# Antibody variants against an outer membrane beta-barrel protein

The target is an outer membrane protein beta-barrel domain-containing protein from Vibrionaceae.

Target sequence, possibly a single domain (its residues take no prefix): MERNILLRSVLSGAILAASATASAEGGTTHQWSAGMAFDQDLSAVVELDDKYRLTLGNDGAAFDYVFARGKFDADVPFTWYVGAGAWSEWDHDEFGARVPLGVNWNFHKNWDMYGQVHPELDLHGGAELQIGGALGVKYTF

Starting antibody Fv (heavy chain H: and light chain L:, each numbered sequentially): VH: EVQLVESGGGLVQPGGSLRLSCAASGFSFKRRNMNWVRQAPGKGLEWVSWINNLGLITYYADSVKGRFTISRDNAKNSLSLQMNSLRDEDTAVYYCAREVIIDLTVALAVWGQGTTVTVSS VL: DIQMTQSPSSVSASVGDRVTITCRASQGISKGLAWYQQKPGKAPKFLIYAASSLQSGVPSRFSGSGSGTDFTLTISSLQPEDFATYYCLQTYSFPYTFGGGTKVEIK

All structures and binding outcomes here are computed predictions, not measurements.

## H:Arg31→Asp/H:Arg32→Tyr

Q: The starting design, our first baseline, has no reliable pose, so the partners of these CDR-H1 arginines are unknown. If we make H:Arg31→Asp/H:Arg32→Tyr, do we lose predicted affinity?

A: Yes, predicted affinity falls. The pose stays uncertain. Removing positive charge may hurt, but the effects of the two swaps cannot be separated.

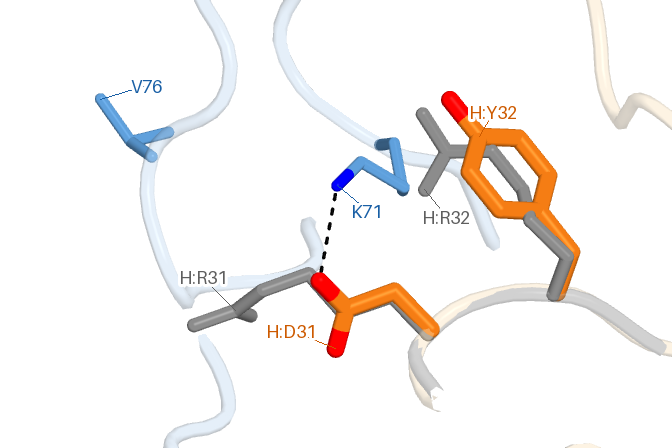
H:Arg31→Asp/H:Arg32→Tyr, with the old binder laid onto the new pose, showing old side chains in gray, new ones in orange and target Lys71 and Val76 in blue. The close-ups each come from a single predicted structure, whose polar contacts are dashed; the text follows the consensus of the predictions, so the two can differ.

## H:Ile101→Pro

Q: H:Ile101 lies in CDR-H3, with no contacts that can be assigned. Does H:Ile101→Pro make the modelled association less stable?

A: Yes, the modelled association becomes less stable. No dependable pose emerges to explain it. Proline restricts the backbone and lacks an amide hydrogen, and either could matter.

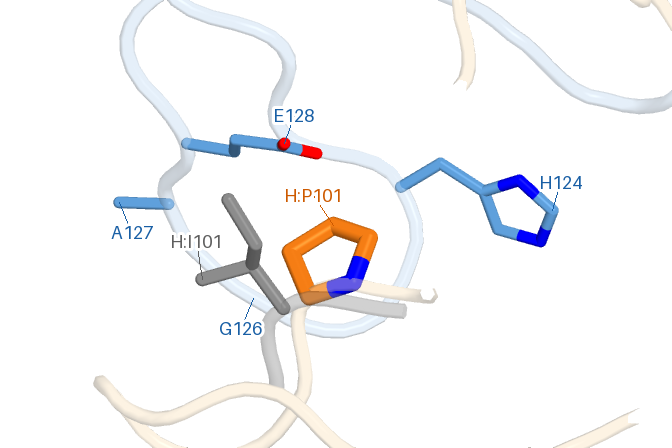
H:Ile101→Pro, with the old binder laid onto the new pose, beside target His124, Gly126, Ala127 and Glu128.

## H:Arg32→Ser

Q: If H:Arg32→Ser went into CDR-H1, whose contacts are unresolved, would the predicted complex be more or less stable?

A: Less stable, by prediction. The binder still cannot be placed with confidence, but this lone swap suggests that arginine's charge or reach is useful here.

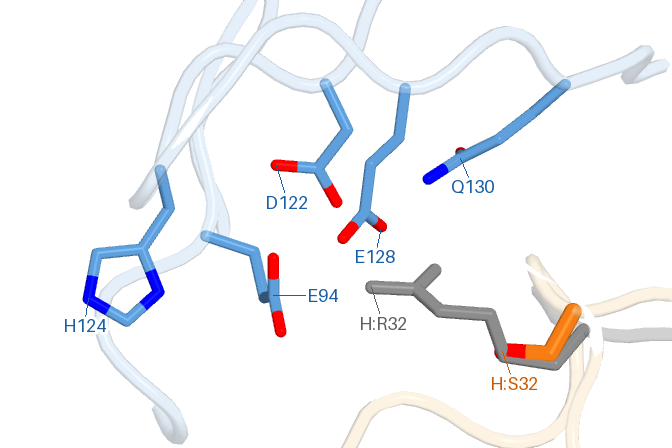
H:Arg32→Ser with target Glu94, Asp122, His124, Glu128 and Gln130.

## H:Ser28→Thr

Q: H:Ser28, also in CDR-H1, has no established partner. If we make H:Ser28→Thr, do we lose computed affinity?

A: Yes, computed affinity drops. Threonine keeps the hydroxyl and adds a methyl group, but without a trustworthy pose the cause is unclear.

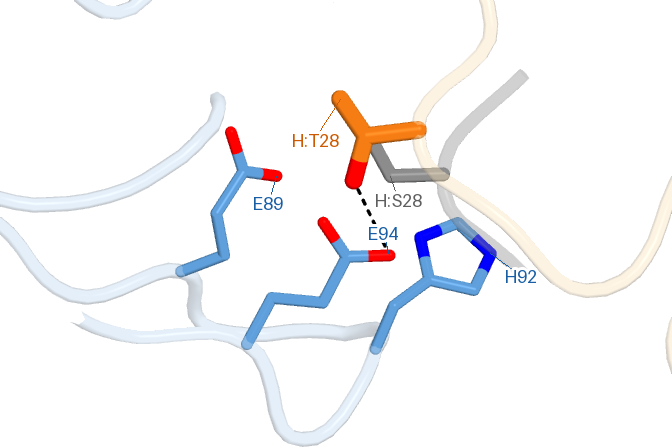
H:Ser28→Thr with target Glu89, His92 and Glu94.

## H:Leu54→Phe

Q: The baseline is still the starting design, where the contacts of H:Leu54 in CDR-H2 are unknown. Does H:Leu54→Phe make the predicted association less stable?

A: No, the predicted association becomes far more stable. The binder now has a defined pose, with H:Phe54 lying against target Ile131, Gly132 and Gly133. Glycines leave a strand's backbone exposed, and a flat ring probably covers that surface better than branched leucine. This variant becomes the baseline.

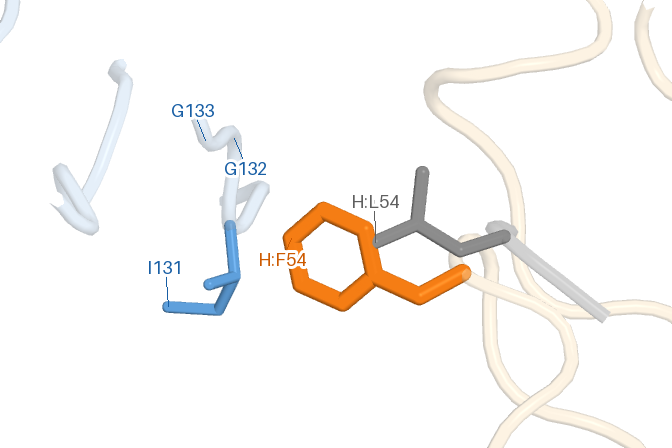
H:Leu54→Phe with target Ile131, Gly132 and Gly133.

## H:Ile102→Arg

Q: H:Ile102 in CDR-H3 only grazes target Ala127. If H:Ile102→Arg went into the binder, would the modelled complex be more or less stable?

A: More stable, in the model. H:Arg102 forms a salt bridge with target Glu128, which seems to outweigh the loss of a hydrogen bond between H:Arg32 and target Gln130. The swap joins H:Phe54 in the baseline.

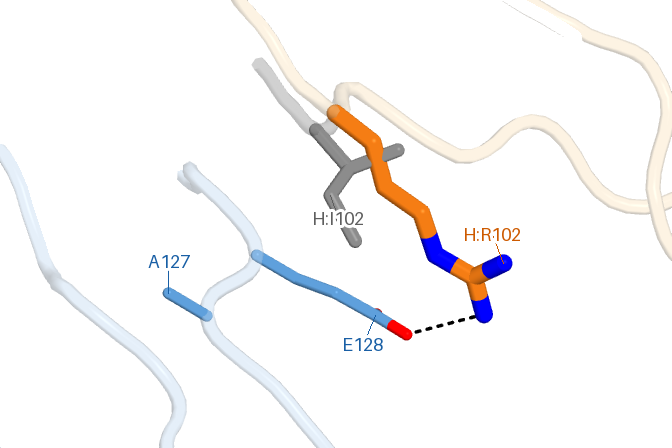
H:Ile102→Arg with target Ala127 and Glu128.

## H:Phe27→Asn/H:Ser28→His

Q: In CDR-H1, H:Phe27 brushes target His92 and Glu94, while H:Ser28 hydrogen-bonds to Glu89 and, through its backbone, to Glu94. If we make H:Phe27→Asn/H:Ser28→His, do we lose predicted affinity?

A: Yes, predicted affinity falls sharply. H:Asn27 hydrogen-bonds to target Glu89 and rests against it and His92, while H:His28 lies against Glu94 and hydrogen-bonds to it. Nearby, H:Lys30 and H:Arg31 lose their hydrogen bonds to the target's Asp39 backbone and Gln40, respectively. H:Arg32 trades its Glu94 salt bridge for a hydrogen bond to Gln130. The new contacts apparently come at the expense of the rest of the loop.

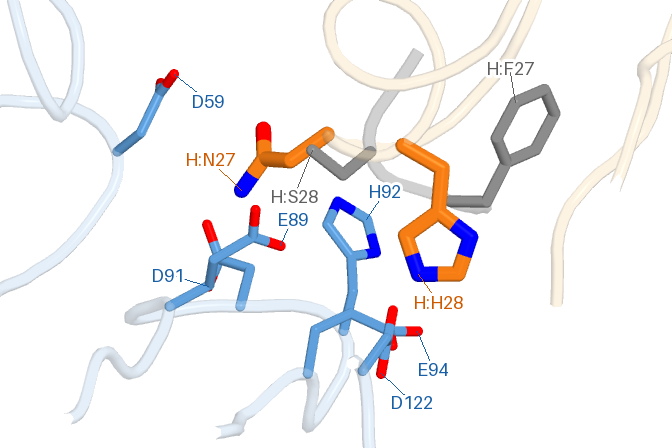
H:Phe27→Asn/H:Ser28→His with target residues including Glu89, His92 and Glu94.

## H:Ser28→Thr/H:Lys30→Asp

Q: H:Ser28 bonds to target Glu89 and Glu94. In the same loop, H:Lys30 forms a salt bridge with target Asp59 and a hydrogen bond to the Asp39 backbone. Does H:Ser28→Thr/H:Lys30→Asp make the computed association less stable?

A: Yes, the computed association weakens. H:Thr28 bonds only to target Glu94, and H:Asp30 merely skims Ile131. H:Arg31 loses its Gln40 hydrogen bond, Trp87 packing and Glu89 salt bridge, settling against Glu120 and Gly132 near the like charge of target Arg98. An aspartate is probably unwelcome beside these acidic residues, though the threonine may share the blame.

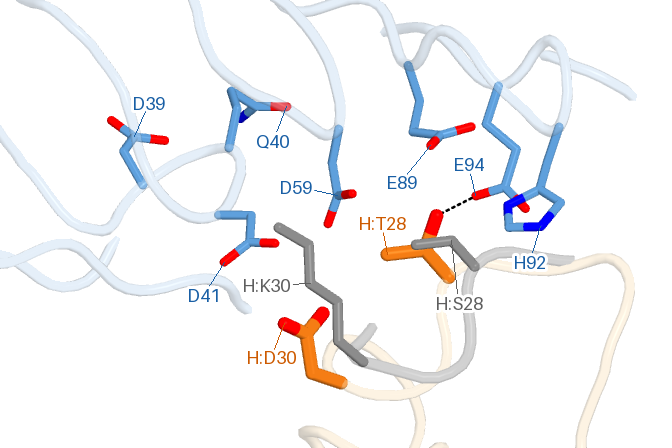
H:Ser28→Thr/H:Lys30→Asp with target residues including Asp39, Asp59, Glu89 and Glu94.

## H:Arg32→Lys

Q: H:Arg32 forms salt bridges with target Glu94, Asp122 and Glu128. If H:Arg32→Lys went into the binder, would the predicted complex be more or less stable?

A: It is predicted to be less stable. H:Lys32 keeps the bridges to target Asp122 and Glu128 and adds a hydrogen bond to Gln130, but loses Glu94. Charge alone seems insufficient: arginine's broad guanidinium group can span carboxylates that lysine's compact tip may not reach together.

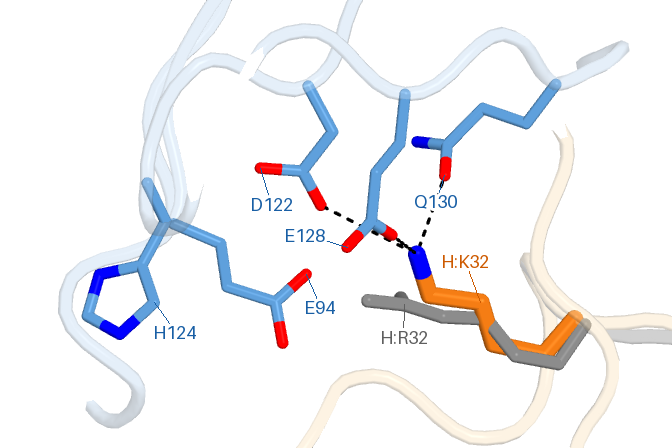
H:Arg32→Lys with target Glu94, Asp122, His124, Glu128 and Gln130.

## H:Arg102→Asp

Q: H:Arg102 pairs with target Glu128 in a salt bridge. If we make H:Arg102→Asp, do we lose modelled affinity?

A: Yes, modelled affinity falls steeply, and the binder no longer has a reliable pose. Reversing the charge likely turns attraction to target Glu128 into repulsion.

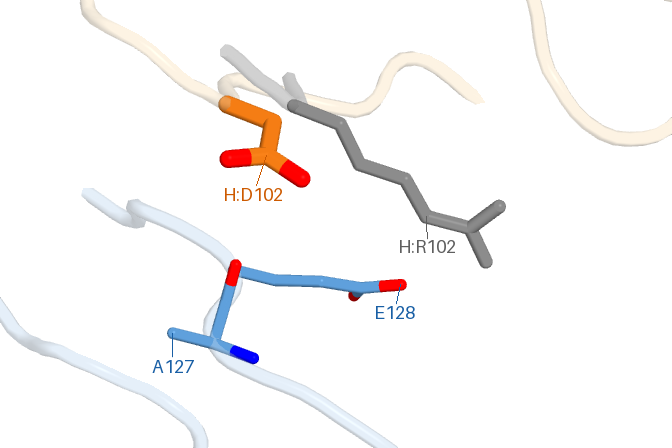
H:Arg102→Asp with target Ala127 and Glu128.

## H:Arg31→Met/H:Arg32→Pro

Q: H:Arg31 forms salt bridges with target Glu89 and Glu120, hydrogen-bonds to Gln40 and lies against Trp87 and Gln130. H:Arg32 bridges Glu94, Asp122 and Glu128. Does H:Arg31→Met/H:Arg32→Pro make the predicted association less stable?

A: Yes, the predicted association becomes much less stable, and the pose turns uncertain. Neither new side chain can form a salt bridge, and proline may also distort the loop. How much each swap contributes is unknown.

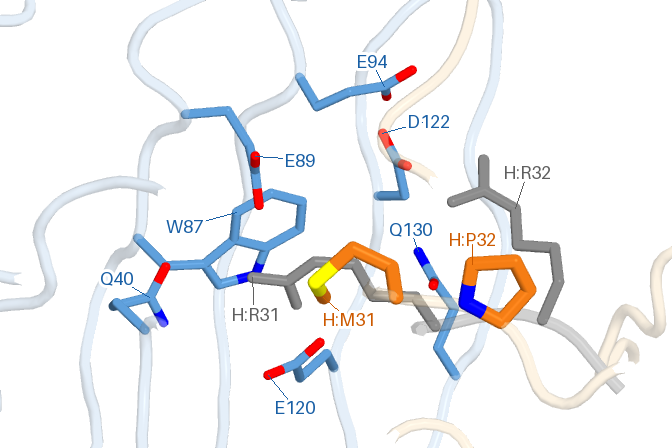
H:Arg31→Met/H:Arg32→Pro with target residues including Trp87, Glu89, Glu94, Glu120 and Asp122.

## H:Arg102→His

Q: The baseline retains the salt bridge from H:Arg102 to target Glu128. If H:Arg102→His went in, would the computed complex be more or less stable?

A: Less stable, as computed. H:His102 makes only glancing contact with target Gly126, Ala127 and Glu128, although H:Arg32 regains its hydrogen bond to Gln130. Histidine is shorter and mostly neutral, so, like the original isoleucine, it probably suffers for lack of the salt bridge.

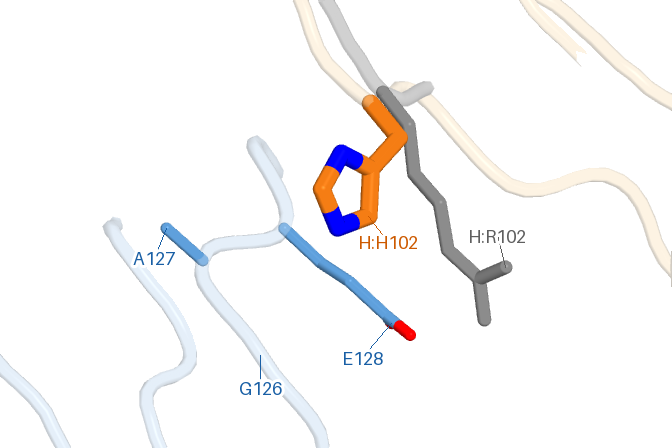
H:Arg102→His with target Gly126, Ala127 and Glu128.

## H:Phe27→Ile/H:Ser28→Gly

Q: H:Phe27 lightly contacts target His92 and Glu94, and H:Ser28 bonds to Glu89 and Glu94. If we make H:Phe27→Ile/H:Ser28→Gly, should we expect to lose affinity?

A: Yes, affinity is expected to fall. H:Ile27 rests on target Glu94, H:Gly28 keeps the backbone bond to that residue, and H:Gly26 gains a backbone bond to His92. The hydrogen bond from position 28 to Glu89 is gone. That loss or glycine's flexibility may be responsible, but neither swap is tested alone.

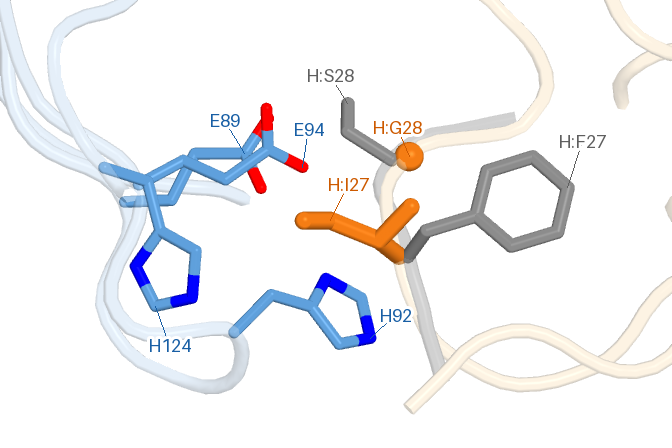
H:Phe27→Ile/H:Ser28→Gly with target Glu89, His92, Glu94 and His124.

## H:Ala109→Asn

Q: H:Ala109 in CDR-H3 has no consistent contact with the target. Does H:Ala109→Asn make the modelled association less stable?

A: No, modelled stability is about the same. H:Asn109 just reaches target Glu128, and H:Arg31 gains packing against Glu89. Meanwhile, the hydrogen bonds from H:Lys30 to the Asp39 backbone and from H:Arg31 to Gln40 disappear. These changes may cancel out, and the baseline keeps alanine.

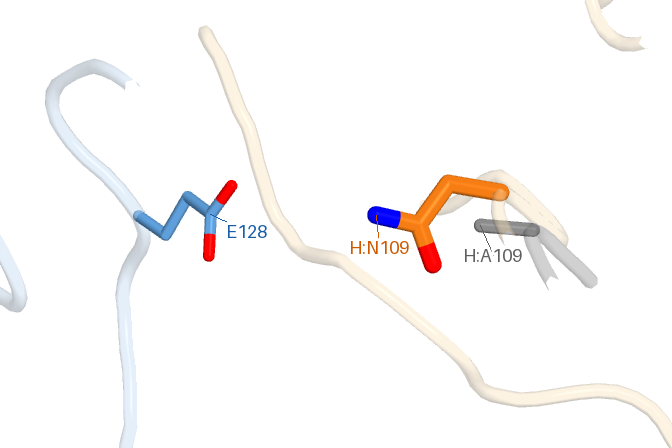
H:Ala109→Asn with target Glu128.

## H:Lys30→Arg/H:Thr105→Ala

Q: H:Lys30 engages target Asp59 and the Asp39 backbone, while H:Thr105 in CDR-H3 has no regular target partner. If H:Lys30→Arg/H:Thr105→Ala went in, would the predicted complex be more or less stable?

A: More stable, by prediction. H:Arg30 keeps lysine's interactions, lies against target Asp59 and adds a salt bridge to Glu89. H:Ala105 makes no lasting target contact. This points toward the arginine, although no variant isolates it. Both swaps enter the baseline.

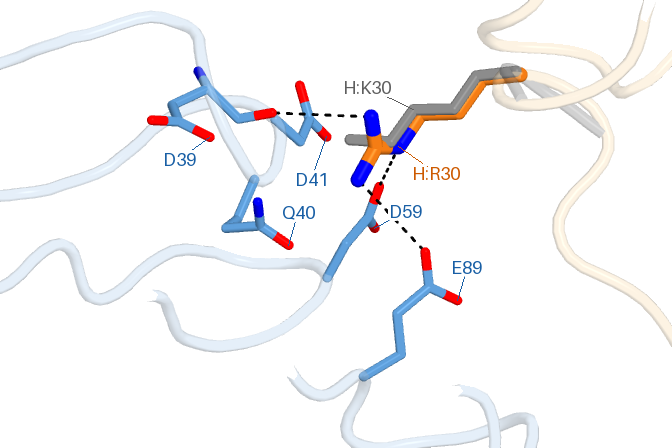
H:Lys30→Arg with target Asp39, Gln40, Asp41, Asp59 and Glu89.

## H:Asn53→Leu

Q: H:Asn53 in CDR-H2 hydrogen-bonds to the backbone of target Ile131. If we make H:Asn53→Leu, do we lose predicted affinity?

A: Yes, predicted affinity falls greatly, and no dependable pose remains. Leucine is similar in size, but its side chain cannot hydrogen-bond. The asparagine probably anchors the loop to the strand that neighboring H:Phe54 covers.

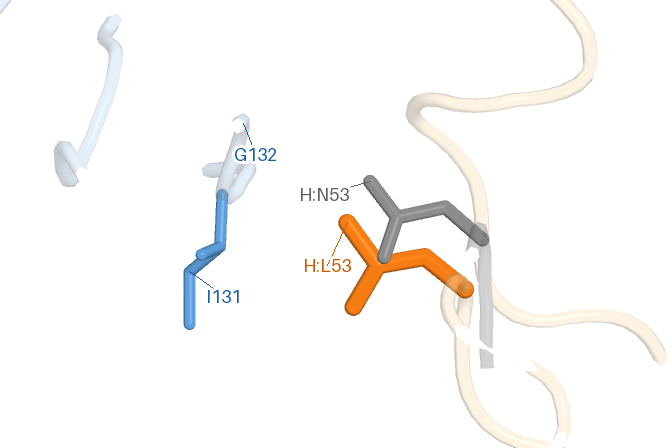
H:Asn53→Leu with target Ile131 and Gly132.

## The resulting design

The best variant overall carries H:Lys30→Arg/H:Leu54→Phe/H:Ile102→Arg/H:Thr105→Ala. It is predicted to bind far better than the starting design, with a confidently modelled interface.

Final sequence: VH: EVQLVESGGGLVQPGGSLRLSCAASGFSFRRRNMNWVRQAPGKGLEWVSWINNFGLITYYADSVKGRFTISRDNAKNSLSLQMNSLRDEDTAVYYCAREVIRDLAVALAVWGQGTTVTVSS VL: DIQMTQSPSSVSASVGDRVTITCRASQGISKGLAWYQQKPGKAPKFLIYAASSLQSGVPSRFSGSGSGTDFTLTISSLQPEDFATYYCLQTYSFPYTFGGGTKVEIK

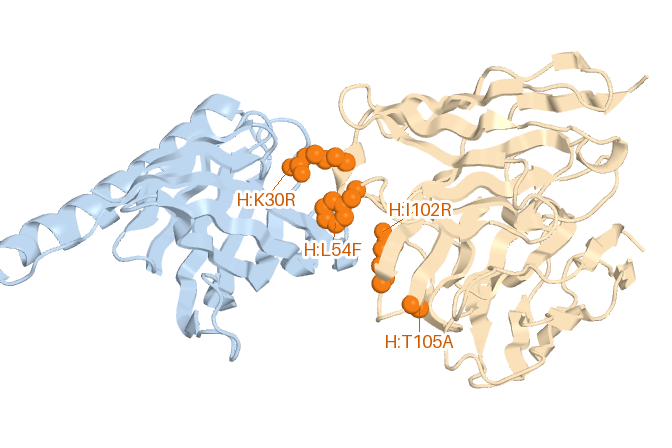
The whole final complex, with the target in pale blue, the binder in pale orange and side chains that differ from the start as orange spheres.

## What this target wants from a binder

The predictions favor heavy-chain arginines facing the target's acidic residues. H:Arg30 pairs with Asp59 and Glu89, H:Arg31 with Glu89 and Glu120, H:Arg32 with Glu94, Asp122 and Glu128, and H:Arg102 with Glu128. Single swaps support arginine most directly at H:32 and H:102. Beside this cluster, the small hydroxyl side chain of H:Ser28 bonds to target Glu89, and every variant replacing it fares worse.

Along the target strand from Glu128 to Gly133, the predictions favor close packing and hydrogen bonds to the backbone. Aromatic H:Phe54 covers Ile131 and the adjoining glycines, while the amide of H:Asn53 bonds to the Ile131 backbone. H:Val100 rests on Glu128, and H:Ile101 lies against Leu129 and pairs with it backbone to backbone.

The predictions argue against acidic residues at the arginine positions, and even against lysine at H:32 or histidine at H:102. They also disfavor proline at H:101, a nonpolar replacement for H:Asn53, and CDR-H1 swaps that gain local contacts while displacing those of their neighbors.